Side-chain changes in a nanobody designed against a Deinococcus sigma-70 region 2 protein

The target was an RNA polymerase sigma-70 region 2 domain-containing protein from Deinococcus, possibly represented here by a single domain. The site was a mostly helical surface with a short loop, where hydrophobic side chains lay among arginines and other polar residues.

Target sequence: MIPTAIPSPCEEALRGLAAGQDDLRRCIETLTPMLFALAHRLHLPEERREAAVGDALSDIRQHCGQWPRTQLPAQVWVLAVARRRFLSSSAA

Starting nanobody (VHH) sequence: QLQLVESGGGLVQAGGSLRLSCTASGSLYSGGWFRQGPGKEREFVAYIDWRRWITYYADSVKGRFTISRDNAKNTLYLQMNSLKSEDTAVYYCAAYLSPYSPTIVWGKGTRVTVSS

All structures and shifts in binding described here were computational predictions, not observations. Residues were numbered sequentially along each chain, without an antibody numbering scheme.

In the starting model, binder F44, Y47 and Y56 covered a hydrophobic patch formed by target L72, P73, V76, L79 and A80. Binder F34, Y96, I104 and W106 gathered around target T70 to L72, while binder Y29, D49 and P99 made polar contacts with target R84. Each trial altered the working design, meaning the best design up to that point, and was compared with it.

Trial 1 made the change Y100Q, which was predicted to be very harmful. The binder's tyrosine had rested against target H63 and V81, and with glutamine the nanobody could not be placed reliably. Glutamine can form hydrogen bonds but has no broad ring, so lost packing was a plausible cause.

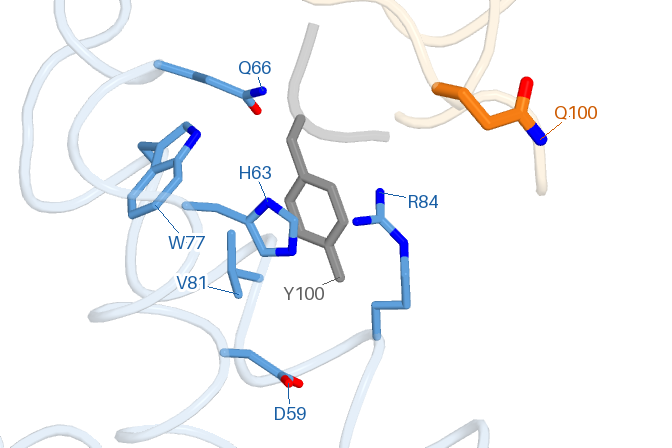
Y100Q overlaid on the earlier pose near target H63 and V81, with the old side chain gray, the new one orange and target residues blue. Here and below, any dashes link polar atoms that lie close in one sampled model; a bond that most other predictions lack is treated as absent in the text.

Trial 2 combined Y100L with P102W and ranked far worse. Binder Y100 had contacted target H63 and V81, and binder P102 had touched target R69, but the variant had no dependable binding arrangement. Removing a flat ring at one position or adding a bulky one at the other could each have been responsible.

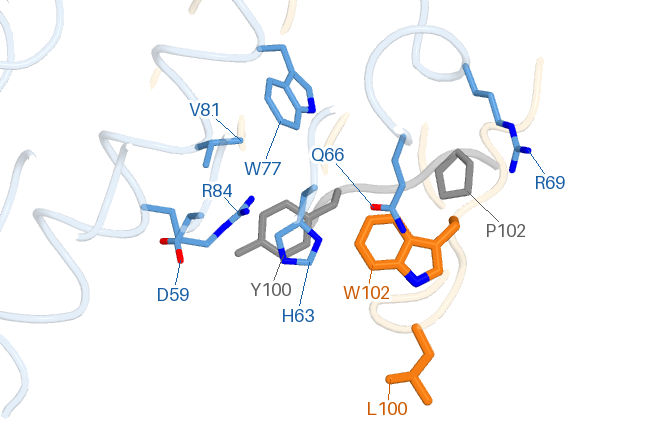
Y100L and P102W overlaid on the earlier pose, with target H63, R69 and V81.

In trial 3, P102L was predicted to be harmless but brought no gain, and it was not kept. The leucine lay against target Q66, whereas the proline had met target R69. One contact seemed to substitute for another, suggesting that the proline ring was not essential.

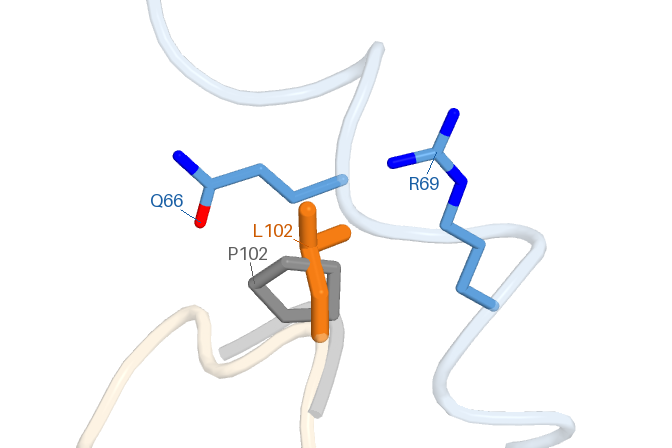
P102L beside target Q66 and R69.

Trial 4 introduced Y47P and I54P, and the modelled interface deteriorated sharply. Binder Y47 had covered target L72 and V76, and binder I54 had leaned on target R83. The variant's placement was uncertain. Proline removes a backbone hydrogen-bond donor and can distort a strand, so the pair may have disturbed the nanobody's own structure as well as its packing.

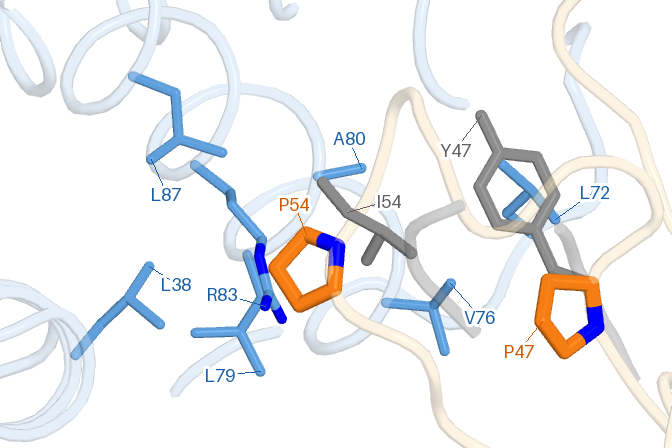
Y47P and I54P superimposed on the earlier pose near target L72, V76 and R83.

Trial 5, P99Y with I104W, was expected to hurt binding greatly. Binder P99 had nestled against target R84 and hydrogen-bonded to it through the backbone, while binder I104 had contacted target T70 and Q71. No trustworthy complex emerged. The larger aromatic groups may have lacked room, although neither change was tested alone.

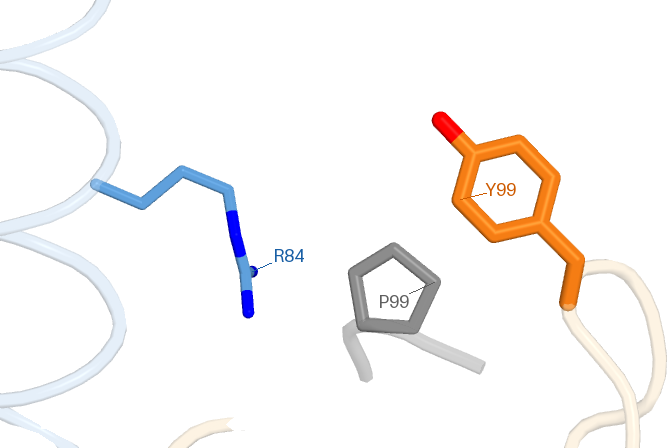
P99Y overlaid on the earlier pose beside target R84.

Trial 6 paired Y47I with I104Y and underperformed in silico. The original residues had met target L72 and V76, and target T70 and Q71, respectively, but the new contacts could not be assigned with confidence. Isoleucine may have covered the hydrophobic patch less well, or tyrosine may have crowded the target loop.

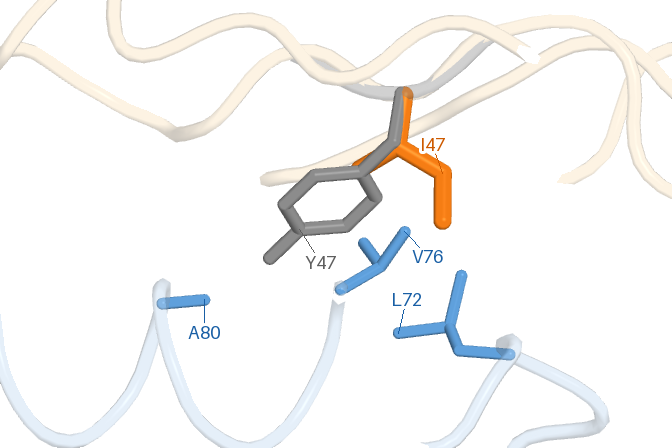
Y47I overlaid on the earlier pose near target L72, V76 and A80.

With I54P and Y100H, trial 7 ranked about level with the working design, which stayed in place. The proline still touched target R83, and the histidine kept the contacts with target H63 and V81. A smaller aromatic ring thus appeared adequate at binder position 100. The tolerance of I54P here also pointed to Y47P as the likelier problem in trial 4.

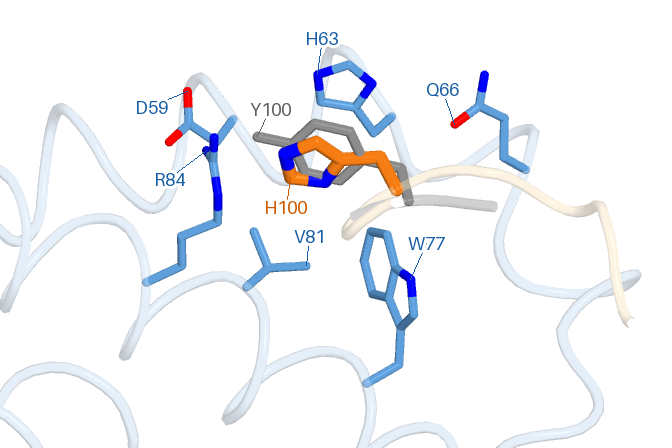
Y100H among target H63, W77, V81 and R84.

Trial 8 tested P102Y alone and ranked far worse. The proline had lain against target R69, whereas the tyrosine variant found no well-defined position on the target. Since leucine had been tolerated, a large, rigid ring was probably a poor fit at this point in the binder loop.

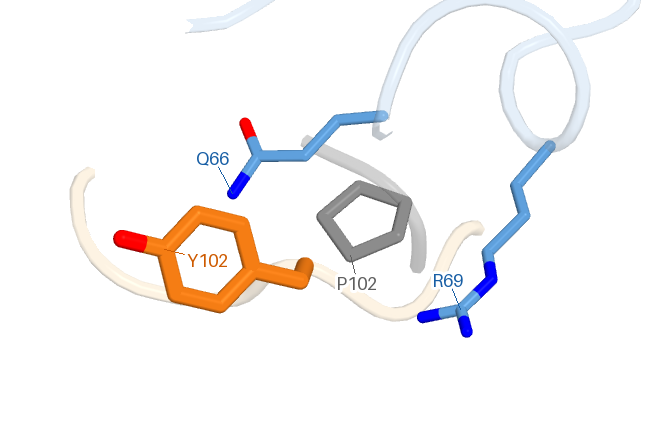
P102Y superimposed on the earlier pose beside target Q66 and R69.

In trial 9, Y100M and P102T together were predicted to be strongly harmful. The former contacts with target H63, V81 and R69 gave way to an uncertain arrangement. Methionine is hydrophobic but flexible and may have been a poor substitute for a ring, though the threonine could also have contributed.

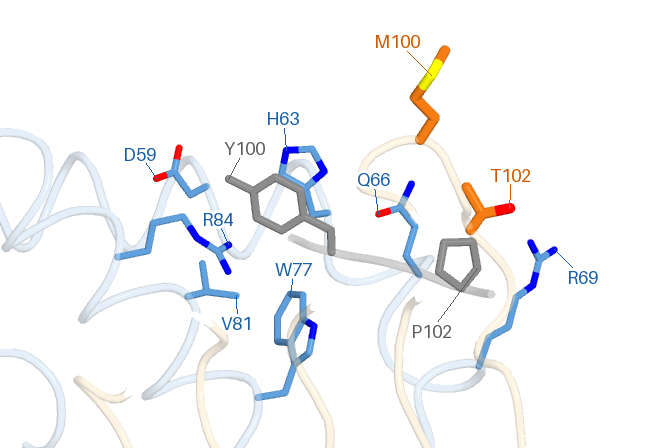
Y100M and P102T overlaid on the earlier pose near target H63, R69 and V81.

Trial 10, Y100F, left predicted binding essentially unchanged and was not adopted. Phenylalanine maintained the packing against target H63 and V81 and also reached target R84. The tyrosine hydroxyl therefore seemed dispensable as long as the ring remained.

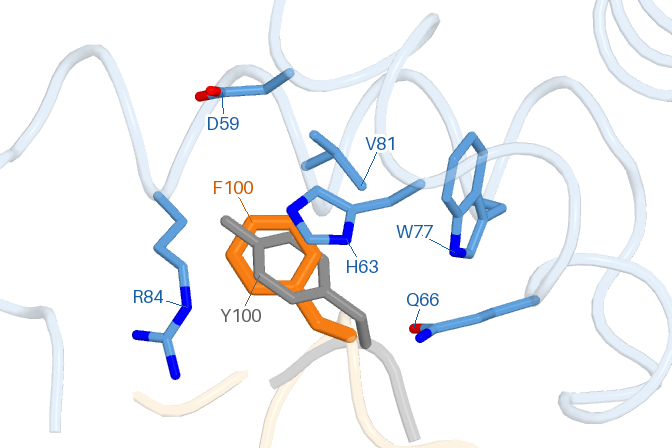
Y100F with target H63, V81 and R84.

Trial 11 made the change Y100T and underperformed badly in silico. No reliable pose remained from which to read contacts. Short, branched threonine probably could not span target H63 and V81 as tyrosine had, in keeping with a preference for an aromatic side chain there.

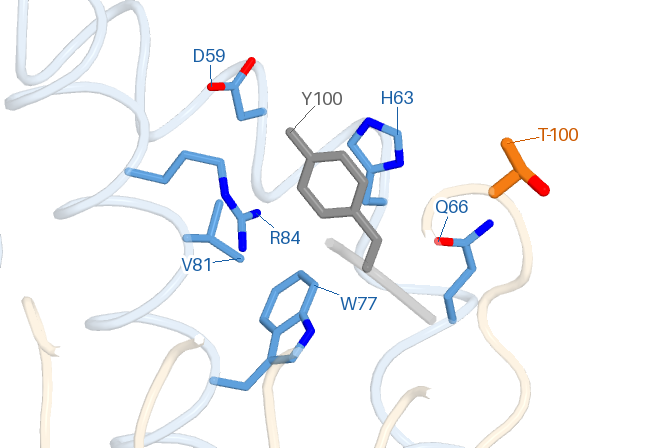
Y100T overlaid on the earlier pose near target H63, W77 and V81.

Trial 12 introduced R51N, which ranked better and entered the working design. Neither the arginine nor the asparagine made a persistent contact with the target, so direct contacts did not explain the gain. Removing a positive charge from a binder facing an arginine-rich surface was one possible benefit.

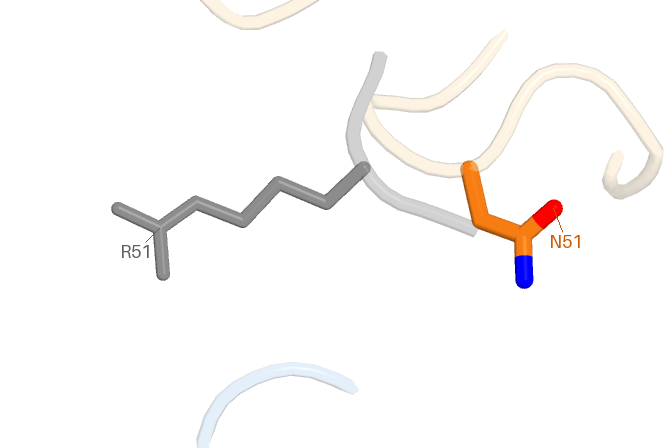
R51N, with the old binder laid onto the new pose and no target residue near enough to draw.

In trial 13, D49Y and P102D made the modelled interface deteriorate severely. Binder D49 no longer had a stable target partner in the working design, while binder P102 touched target Q66 and R69. The variant could not be positioned with confidence. Tyrosine may have crowded the nearby target helix, or aspartate may have suited the binder loop poorly, but the effects could not be separated.

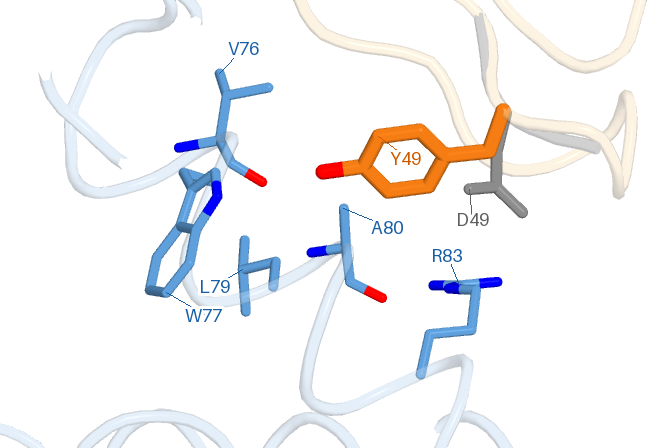
D49Y overlaid on the earlier pose near target V76, A80 and R83.

Trial 14 combined W53D with P102A. The pair was predicted to be helpful, and both changes were carried forward. Binder position 53 had no lasting target contact before or after. The alanine kept the proline's contact with target R69 but not with Q66, and binder W106 regained a contact with target Q71 seen in the starting model. Trading a tryptophan for a negative charge may have suited the basic site, or alanine may have let the loop settle differently.

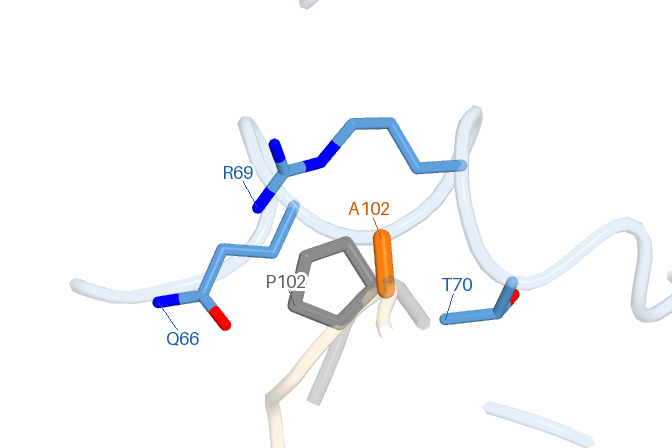
P102A beside target Q66, R69 and T70.

Trial 15, Y29G, outperformed the working design in silico and was retained. The tyrosine, initially hydrogen-bonded to target R84, by then only rested against it, and glycine made no consistent contact. The loss of a contact did not itself account for the improvement. Less bulk or a more flexible backbone might have eased the fit around that arginine.

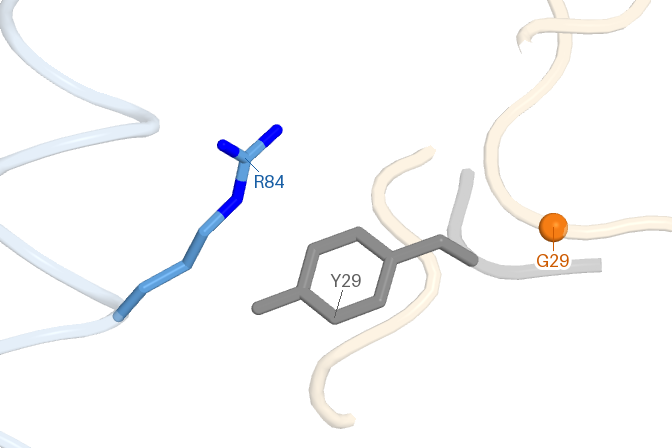
Y29G next to target R84.

Trial 16 brought together Y100L and A102S and ranked worse. Leucine still met target H63 and V81, and serine still met target R69. The losses lay elsewhere: target R84 lost its hydrogen bond to binder Y47 and its salt bridge to binder D49, and binder R52 left target L87. Leucine could evidently occupy the ring's place in this background, but the pair appeared to unsettle other parts of the interface.

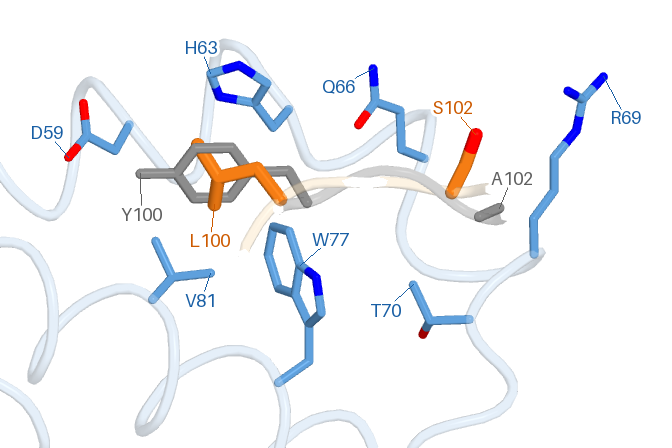
Y100L and A102S with target H63, R69 and V81.

In trial 17, R52A was expected to hurt binding and was set aside. The arginine had lain along target L87, whereas alanine had no regular partner. Binder P99 gained packing against target R84, but binder Y47 and W50 lost their contacts with that residue, and binder Y56 lost a hydrogen bond to target R83. The long arginine side chain may have braced this edge of the interface, so removing positive charge was not uniformly favorable.

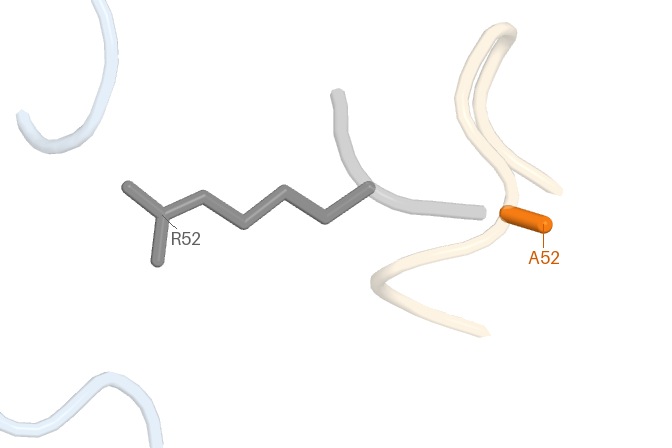
R52A, with the old binder laid onto the new pose and no target residue within drawing range.

Trial 18 introduced S30D and A102E, and the modelled interface improved, so both were kept. Binder S30 had only grazed target R84, whereas the aspartate formed a salt bridge with it. The glutamate lay against target Q66 as well as R69, without a salt bridge. The nanobody also shifted: its D49 exchanged a salt bridge with target R84 for one with target R83, its D53 reached target L42, and its Y47 lost contact with target L72 and R84. Better charge pairing was a plausible explanation, although neither change could be credited alone.

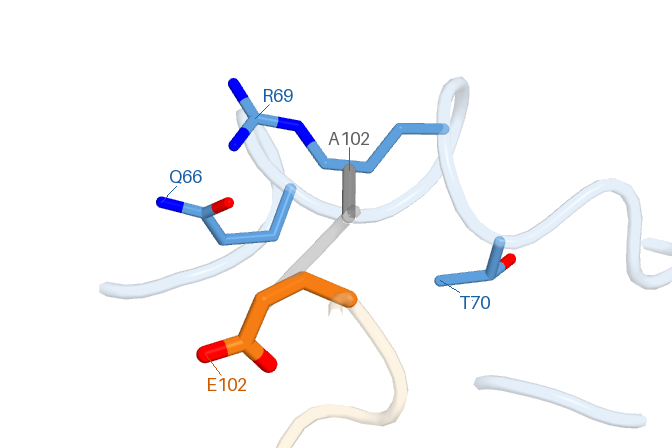
A102E beside target Q66, R69 and T70.

The design from trial 18 was the best overall and ranked far better than the start in predicted binding. It carried Y29G, S30D, R51N, W53D and P102E.

Final sequence: QLQLVESGGGLVQAGGSLRLSCTASGSLGDGGWFRQGPGKEREFVAYIDWNRDITYYADSVKGRFTISRDNAKNTLYLQMNSLKSEDTAVYYCAAYLSPYSETIVWGKGTRVTVSS

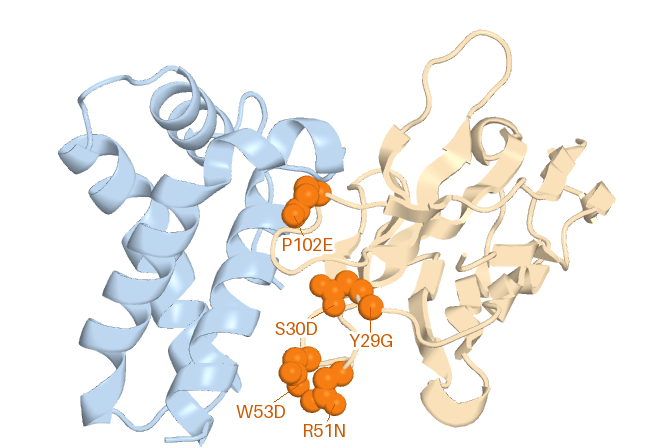
The whole final complex, with the target pale blue, the binder pale orange and side chains that differ from the start as orange spheres.

Overall, the predictions favored a binder with an aromatic contact surface and acidic residues facing the target's arginines. In the final model, binder F44, Y47 and Y56 covered the patch around target V76, and binder I54 met target L38, L79 and R83. Binder F34, Y96, I104 and W106 held the stretch from target T70 to L72. Several of these positions were never varied, so their importance was inferred from contacts alone. Binder D30 paired with target R84, which also hydrogen-bonded to binder S101 and the P99 backbone, while binder D49 and D53 paired with target R83.

On the binder, the predictions favored an aromatic ring at position 100, where tyrosine, phenylalanine and, in a paired change, histidine fared similarly. They also favored glycine at 29, asparagine at 51 and keeping arginine at 52. Position 102 accommodated proline, leucine, alanine or glutamate. The changes to avoid, according to the predictions, were non-aromatic residues at 100, large rings at 102 and truncation of R52. With less certainty, because these were tried only in pairs, they also disfavored replacing Y47 or placing bulky aromatic residues at binder positions 49, 99 and 104.